# Designing a minibinder against a UspA domain

The target is a UspA domain-containing protein from Chloroflexota, a member of the universal stress protein family, and the sequence shown may be just one domain of it.

Target sequence: MRILGCLDGTNSEQIQQAIATLVNNHEAVIGLIYVIDSGPRDEIGRKRSQLLRPLRASGQQEERIEAAEIAAAQDIFYEGKRGLAGAETLQRQGRPELEIVNTAAAWNADLIVIGTRSFQHLAPAIGPKSVGHVARFVLDHAPCPVLLVRPTDHHGFPIVR

Starting design, an 84-residue minibinder: DDDDDDDYSDDDVEERFYMHLLRLAQIQLRRAARENDRESFDQNMEFVDWILDDSDPSSEAYREFAREVLEEAEEYEEEFRRRQ

The predicted pose of the binder on its target:
């Protein structure tokens, strides 16, 4: 069974614990994917060009951003591999929603394990905005079953209208 | 569909971009502190200053996270001074 865990930089322990629970007694090949997100950078470049308000990043700052992205990925994988010895790391760059589903297909994933949202302060734990764009896209387009992982929170129940 | 409605307005794109940059800086500052690397710490504080100067934040989430990064960085600055 090939399990693809999706790391977002804030959820390594959550993803690792969910996978460890699923792989109770052995026979899984674990892959961990982290996507260096180029979507906002690409989109802001297009929109600022249309508005004649270019991003003020120098070439030195662009190199610093790229180096920081690579270093962050290394730290994220280090945290994600704790307790999952032998996990394969799959670093990608691009739009996370696309890279995840395409990697799942190419890697022959049998299951995708993904959190409800990437890093976001004040995001609701439950409700209409609790599942972010990446997770929604993966649920709609995945080539295999998807396990959505969210924090346990019994507050706000029962749901009322 | 839902993607267009939820995630990609002009203001949301800019905020997502600068939030992403702040997160990168935070990770780098933590690494610099862990490795006792003053030069890397100083370089990444310059990066934070640039991010905050280049951004035009409108949300409380962004401002609160920026505050967290700066407060954490002050703690590391004090640790670097104590090590001398």
């Amino acid at each position: 069974m090939r399990i693809l865990g999706c790391l977002d930089g804030t959820n390594s322990e959550q993803i690792q614990q969910a996978i460890a629970t699923l792989v109770n007694n052995h026979e899984a090949v674990i892959g961990l994917i982290y996507v260096i997100d180029s979507g906002p950078r690409d989109e802001i470049g297009r929109k600022r060009s249309q508005l004649l308000r270019p991003l003020r990043a120098s070439g030195q700052q662009e190199e610093r951003i790229e180096a920081a992205e690579i270093a962050a990925a290394q730290d994220i994988f280090y945290e994600g591999k704790r307790g999952l010895a032998g996990a394969e790391t799959l670093q990608r760059q691009g739009r996370p929603e696309l890279e995840i589903v395409n990697t799942a297909a190419a890697w022959n994933a049998d299951l995708i394990v993904i959190g409800t949202r990437s890093f976001q302060h004040l995001a609701p734990a439950i409700g209409p905005k609790s599942v972010g764009h990446v997770a929604r896209f993966v649920l709609d387009h995945a080539p295999c079953p998807v396990l959505l992982v969210r924090p346990t929170d019994h507050h706000g129940f029962p749901i009322v209208r | 569909d839902d993607d267009d409605d939820d995630d990609y307005s002009d203001d949301d794109v800019e905020e997502r971009f600068y939030m992403h940059l702040l997160r990168l800086a935070q990770i780098q500052l933590r690494r610099a502190a862990r490795e006792n690397d003053r030069e890397s710490f100083d370089q990444n504080m310059e990066f934070v200053d640039w991010i905050l100067d280049d951004s035009d934040p409108s949300s409380e989430a962004y401002r609160e996270f920026a505050r967290e990064v700066l407060e954490e960085a002050e703690e590391y600055e004090e640790e670097f001074r104590r090590r001398q």

The target's site is mostly helical. It runs from Pro40 to Arg48 and from Gln61 to Glu79, and takes in Arg136, the strand residue Asp37 and loops bearing Gly9, Phe119 and Leu122. The binder faces it with three helices and an acidic N-terminal loop. All structures and binding outcomes here come from computational prediction, not from measurement.

Each candidate mutates the working design, meaning the best binder so far, and is compared with it.

## Glu14→Ala

Q: Does Glu14→Ala improve predicted binding to the target?

A: No; it is neither better nor worse, and Glu14 stays. This residue in the binder's first helix lies against target Ile44 and forms salt bridges with target Arg48 and Arg53. Alanine only grazes Ile44. The charge pairs seem to contribute little, perhaps because water competes well for exposed charges.

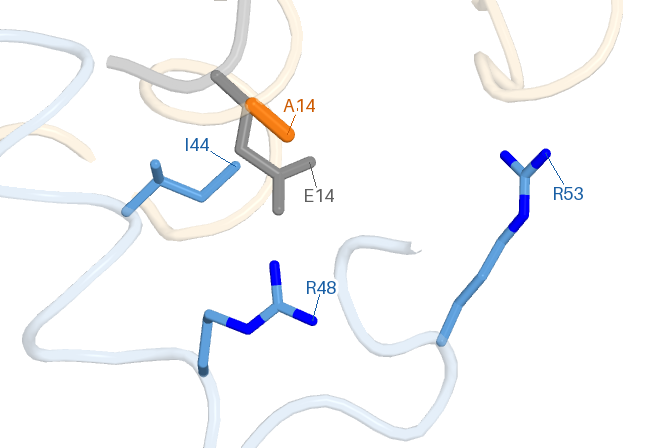
Glu14→Ala beside target Ile44, Arg48 and Arg53, with the old side chain gray, the new one orange and the target's residues blue. Throughout, dashed lines are the polar contacts of just the one model drawn; the text counts only contacts that most of the models share.

## Arg31→Lys and Asp54→Glu

Q: True or false: relative to the working design, Arg31→Lys with Asp54→Glu is predicted to favor binding.

A: True, and both are carried forward. In the first helix, Arg31 has a salt bridge to target Asp75, which lysine only brushes. In the second, Asp54 pairs with target Arg56, whereas glutamate just reaches target Leu55. The binder shifts, its Phe65 meeting target Leu122 and its His20 losing a hydrogen bond to target Glu69. The contacts do not readily explain the gain, and neither mutation can be credited alone.

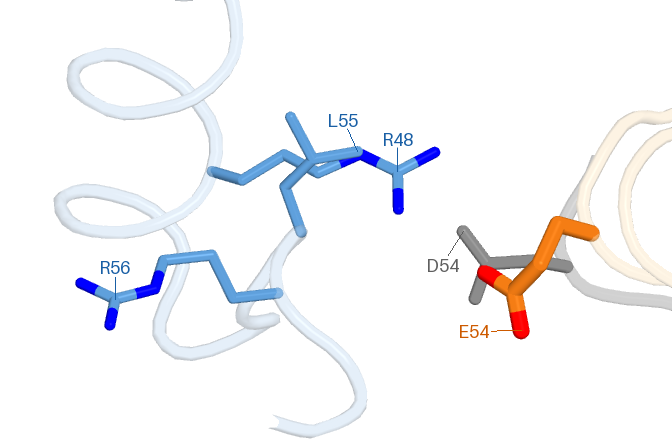
Asp54→Glu, with target Arg48, Leu55 and Arg56.

## Arg23→Phe

Q: Would dropping Arg23→Phe from the panel mean missing a better predicted binder?

A: Yes; it is expected to bind better and joins the working design. Arg23, in the first helix, hydrogen-bonds to the backbone of target Gly9 and rests on Gly9, Thr10 and Phe119. Phenylalanine gives up that bond and nestles among target Gly9, Ile76 and Phe119, a nonpolar patch that probably suits a ring better than a charge. The binder moves again, and its His20 regains the bond to target Glu69 and settles against target Pro40.

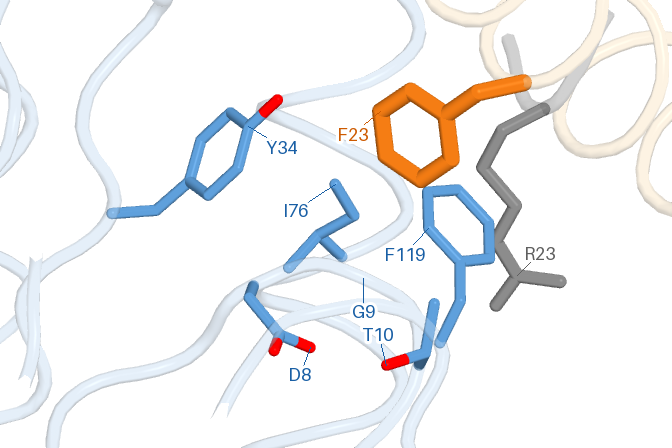
Arg23→Phe among target Gly9, Thr10, Ile76 and Phe119.

## Phe17→Tyr

Q: Does the Phe17→Tyr variant hold the target more tightly in the model?

A: Seemingly not; its predicted grip loosens, so Phe17 remains. From the first helix, phenylalanine lies against target Arg41, Ile44 and Ile65. Tyrosine trades Ile65 for Pro40, and binder His20 loses its own contact with that proline. The added hydroxyl may be hard to accommodate in this greasy spot, nudging the ring aside.

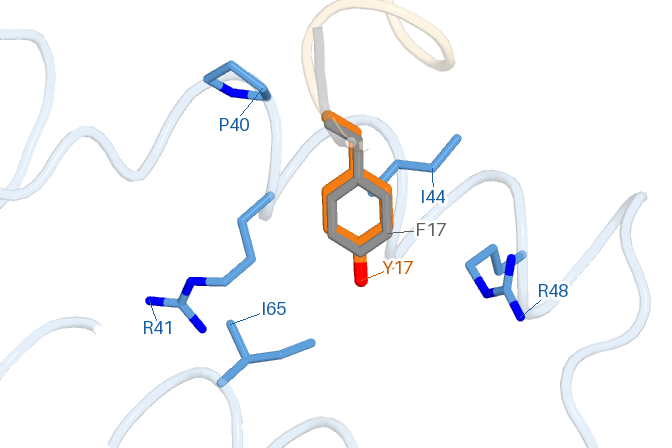
Phe17→Tyr near target Pro40, Arg41, Ile44 and Ile65.

## Asp5→Pro

Q: Is Asp5→Pro an improvement in predicted binding?

A: No; it comes out about level and is not kept. Asp5, in the N-terminal loop, has no lasting partner on the target. Proline touches target Arg117, while binder Phe23 slips off target Ile76. A new contact from a probably mobile tail need not bring any net benefit.

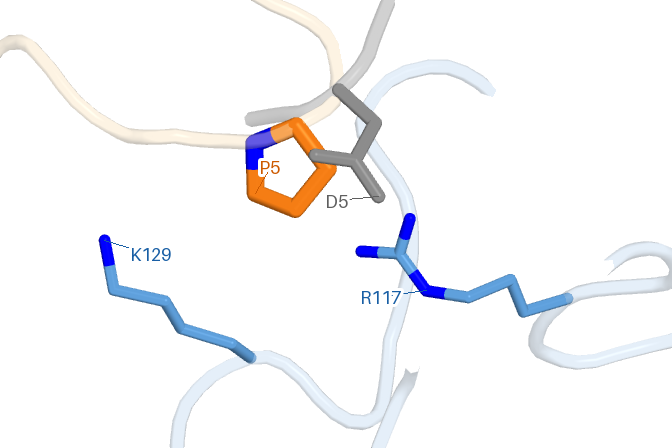
Asp5→Pro, with target Arg117 and Lys129.

## Arg16→Met and Phe23→Glu

Q: True or false: Arg16→Met together with Phe23→Glu would favor binding in the model.

A: False; predicted binding is far worse, and both are rejected. In the working design's first helix, Arg16 grazes target Pro40 and Phe23 sits on target Gly9, Ile76 and Phe119. The candidate cannot be placed reliably on the target, so there are no new contacts to read. A carboxylate on that nonpolar patch is a plausible cause, but the loss of Arg16 may share the blame.

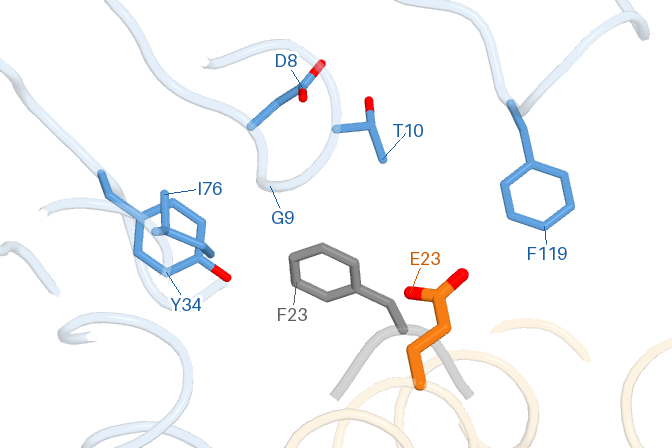
Phe23→Glu, with target Asp8, Gly9, Ile76 and Phe119.

## Asp4→Asn

Q: If Asp4→Asn were left out, would a better predicted binder be missed?

A: No, it is expected to bind about the same, and Asp4 stays. The aspartate, in the N-terminal loop, skims target Gly132 and His133, while asparagine finds no regular partner. Salt bridges appear from binder Asp10 to target Lys47 and from binder Arg16 to target Asp37, without a net gain. The charge at position 4 seems dispensable.

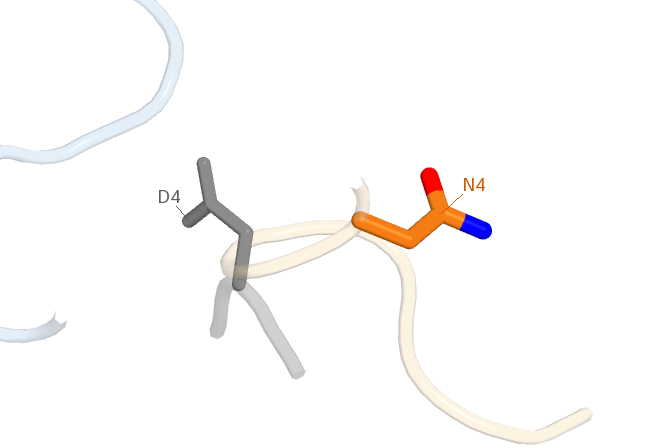
Asp4→Asn, with the old binder laid onto the new pose and no target residue near enough to draw.

## Glu64→Lys

Q: Is the Glu64→Lys variant predicted to grip the target more firmly?

A: Seemingly not; its grip stays similar, and the working design is unchanged. Either side chain, projecting from the third helix, leans on target Leu122. Reversing the charge probably matters little because a leucine contact depends on the hydrocarbon stem, which both residues supply.

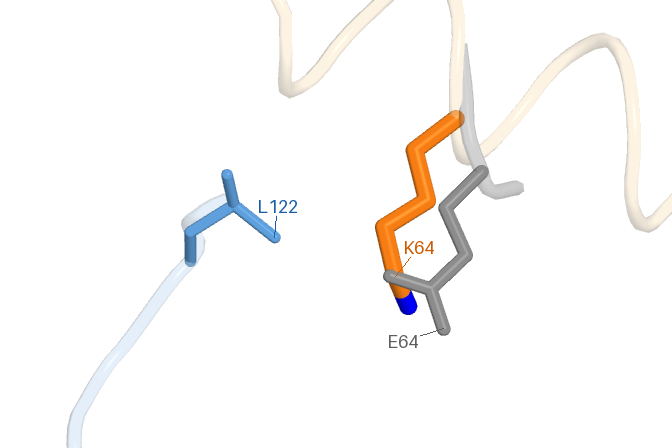
Glu64→Lys beside target Leu122.

## Asp6→Pro

Q: Does Asp6→Pro represent an improvement in computed binding?

A: No; it is neither better nor worse, so it is set aside. Neither aspartate nor proline holds a contact with the target from this point in the N-terminal loop. Proline restricts the backbone, but that apparently offers little away from the interface.

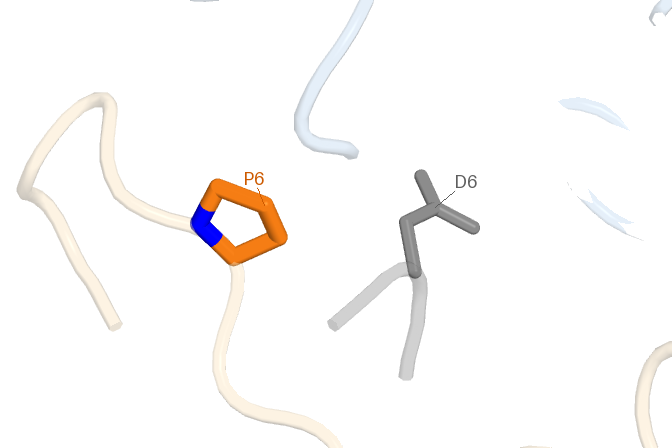
Asp6→Pro, with the old binder superimposed on the new pose and no target residue within drawing range.

## Ala61→Leu

Q: True or false: compared with the working design, Ala61→Leu is expected to favor binding.

A: False; it strongly disfavors predicted binding, and Ala61 stays. The alanine, in the third helix, only just reaches target Leu122. Leucine makes fuller contact there, but binder His20 comes away from target Pro40. These changes hardly explain so large a decline. One possibility is that the extra bulk disturbs how the binder's helices sit.

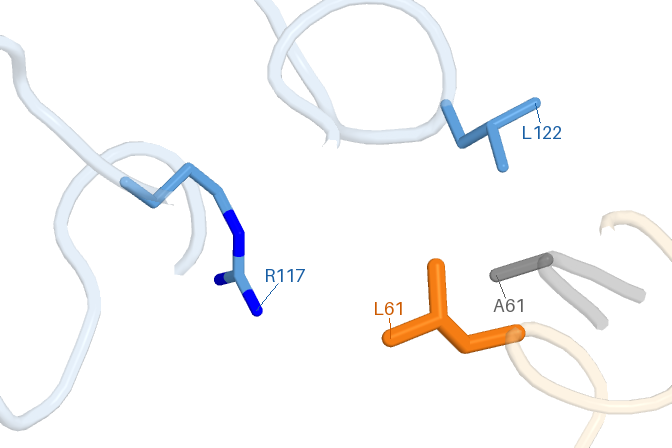
Ala61→Leu, with target Arg117 and Leu122.

## Val13→Arg

Q: Would dropping Val13→Arg mean passing over a better predicted binder?

A: No, it can go; predicted binding declines. Val13, in the first helix, fits against target Glu43, Ile44 and Lys47. Arginine keeps only Glu43, and binder His20 no longer rests on target Pro40 or Glu69. A compact nonpolar residue probably suits this spot better than a long one that brings positive charge near Lys47.

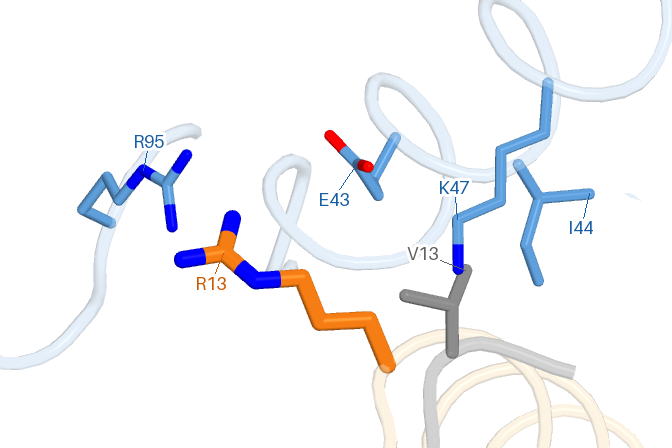
Val13→Arg near target Glu43, Ile44 and Lys47.

## Lys31→Gln

Q: Does the Lys31→Gln variant hold on more tightly in the prediction?

A: Seemingly not; its modelled grip weakens, so Lys31 is retained. The lysine now lies against target Asp75, whereas glutamine makes no consistent contact. Further along the first helix, binder Arg34 loses touch with target Tyr78. Arginine and lysine both reach Asp75 from position 31, which suggests that a long, positive side chain suits this acidic stretch.

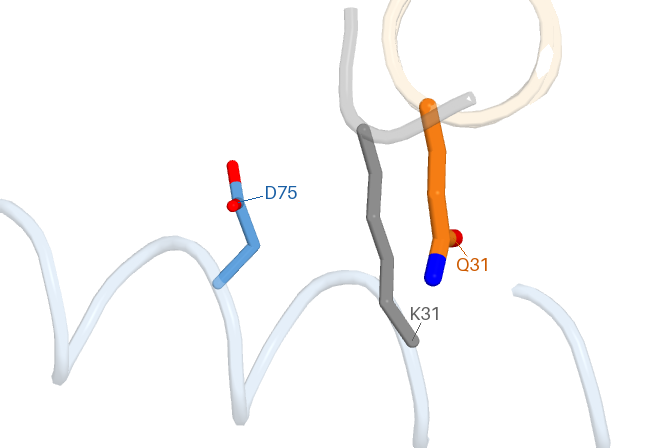
Lys31→Gln, with target Asp75.

## Asn44→Trp

Q: Does Asn44→Trp improve on the working design's predicted binding?

A: No, it is a large regression and is discarded. Asn44, in the second helix, has no stable contact with the target. Tryptophan reaches target Arg64 and Ala68, but first-helix contacts give way: binder Val13 with target Lys47, binder His20 with target Glu69, and binder Phe23 with target Ile76. The big ring may act as a wedge, gaining surface locally while unseating the main helix.

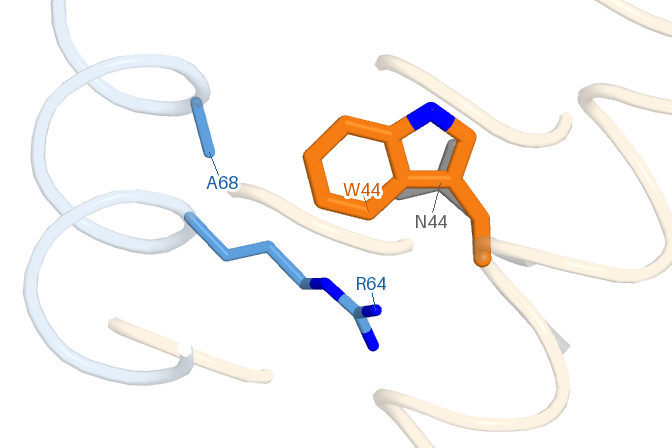
Asn44→Trp beside target Arg64 and Ala68.

## Ile27→Val

Q: True or false: Ile27→Val would favor predicted binding.

A: False; it is essentially unaffected, and Ile27 remains. Both residues contact target Ala72 and Asp75 from the first helix. Valine is one carbon smaller but likewise branched and nonpolar, which appears to be enough here.

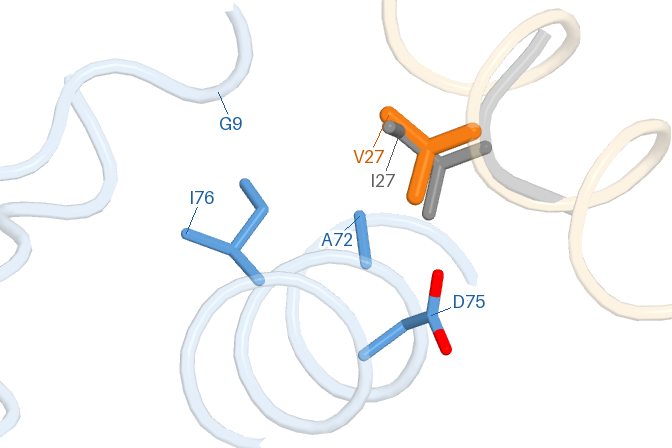
Ile27→Val near target Ala72, Asp75 and Ile76.

## Phe23→Gly

Q: Would omitting Phe23→Gly from the panel cost a better predicted binder?

A: No; its predicted binding falls sharply, and Phe23 stays. Without the ring, position 23 leaves target Gly9, Ile76 and Phe119 and merely grazes target Gln120. Neighboring binder Leu24 also loses target Ala68. Glycine fills no space and tends to destabilize helices, and both effects may contribute. With the arginine and glutamate results, this points to a preference for nonpolar bulk.

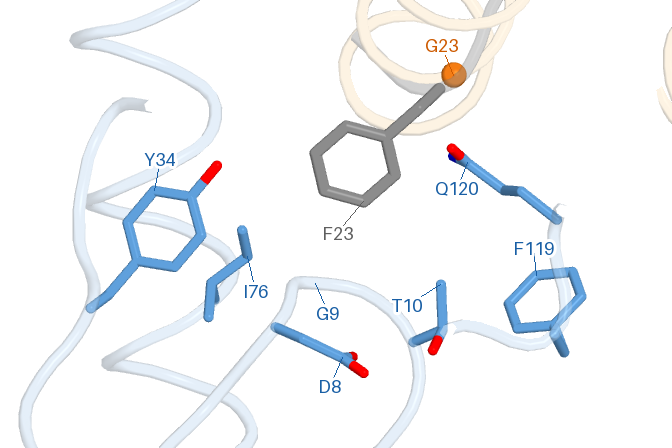
Phe23→Gly, with target Gly9, Ile76, Phe119 and Gln120.

## Phe47→Trp

Q: Is the Phe47→Trp variant expected to hold the target more tightly?

A: Seemingly yes, and it becomes the working design. Phe47, in the second helix, rests on target Arg64. Tryptophan keeps that contact, extends to target Ala68 and hydrogen-bonds to target Gln61, although binder Phe23 loses target Ile76. The broader ring and its NH donor probably suit this partly polar surface. Tryptophan at position 44 also reaches Arg64 and Ala68, so where the ring is anchored seems to matter.

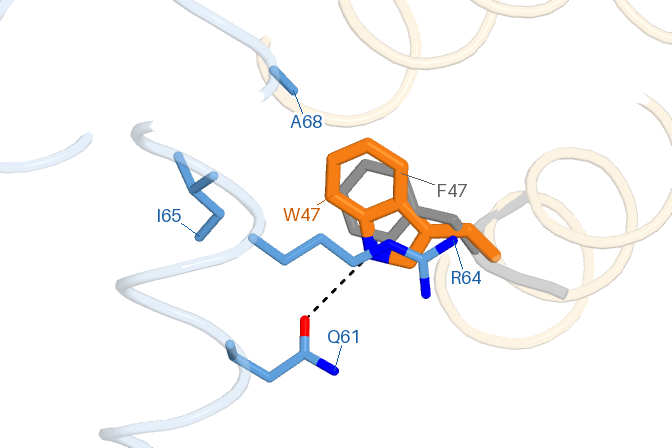
Phe47→Trp among target Gln61, Arg64, Ile65 and Ala68.

## Asp5→Pro alongside Trp47

Q: With Trp47 in place, does Asp5→Pro improve predicted binding?

A: No; again it is neither better nor worse, and Asp5 stays. This time neither residue keeps a contact with the target. Proline's earlier brush with target Arg117 does not recur, as might be expected of a flexible loop.

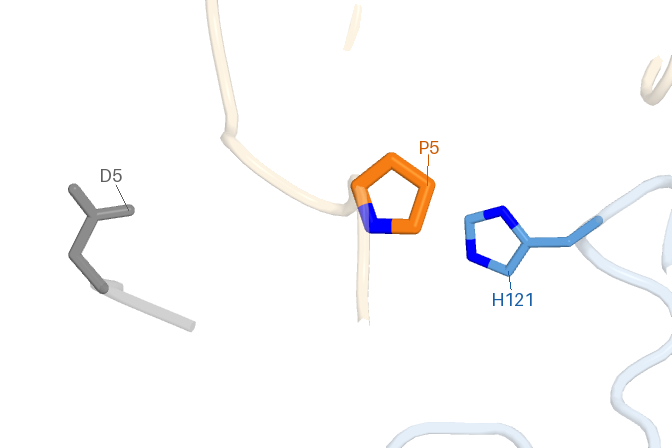
Asp5→Pro, with the old binder laid onto the new pose and target His121 drawn.

## Ser58→Glu

Q: True or false: relative to the working design, Ser58→Glu is predicted to favor binding.

A: False; it makes little difference and is not adopted. Position 58 lies in the loop before the third helix, and neither serine nor glutamate engages the target. Binder Glu68 picks up target His121 as binder Glu60 lets go of target Leu122, an exchange with no evident net effect.

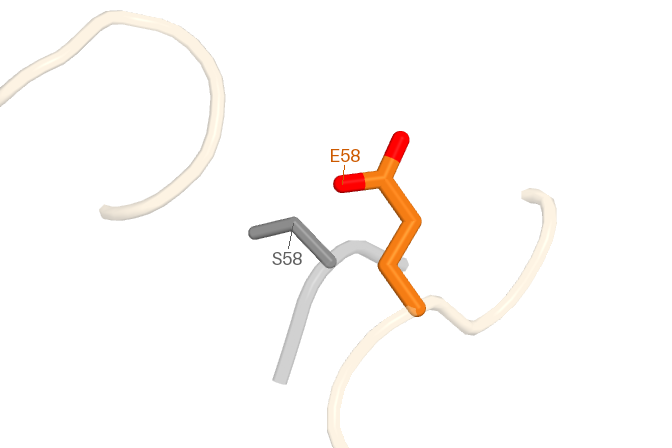
Ser58→Glu, with no target residue close enough to be shown.

## The final design

The best design overall carries Arg23→Phe, Arg31→Lys, Phe47→Trp and Asp54→Glu. It is predicted to bind far better than the starting design, and its interface is modelled with confidence.

Final sequence: DDDDDDDYSDDDVEERFYMHLLFLAQIQLRKAARENDRESFDQNMEWVDWILDESDPSSEAYREFAREVLEEAEEYEEEFRRRQ

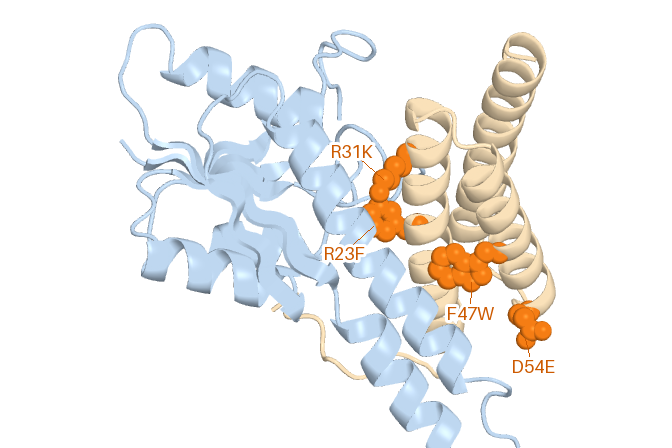
The final complex, with the target pale blue, the binder pale orange and the side chains that differ from the start as orange spheres.

## What this target wants from a binder

The predictions favor an interface carried by the binder's first helix. They favor compact, nonpolar Val13 against target Glu43, Ile44 and Lys47, a ring without a hydroxyl at 17 against target Ile44 and Ile65, and an aromatic ring at 23 against target Gly9 and Phe119. Isoleucine or valine serves at 27, and a positive side chain is preferred at 31, facing target Asp75. Binder His20, Leu21, Leu24 and Arg34 complete this face in the model, though none is tested by mutation.

On the second helix, the predictions favor tryptophan at 47, where it covers target Arg64 and Ala68 and hydrogen-bonds to target Gln61. On the third, alanine is preferred to leucine at 61. The mutations tried at binder positions 4, 5, 6, 14, 58 and 64 make little predicted difference.

The predictions argue against arginine at 13, tyrosine at 17, glycine and probably glutamate at 23, glutamine at 31, and added bulk at 44 or 61. Above all, they disfavor a new local contact that comes at the expense of the first helix's fit.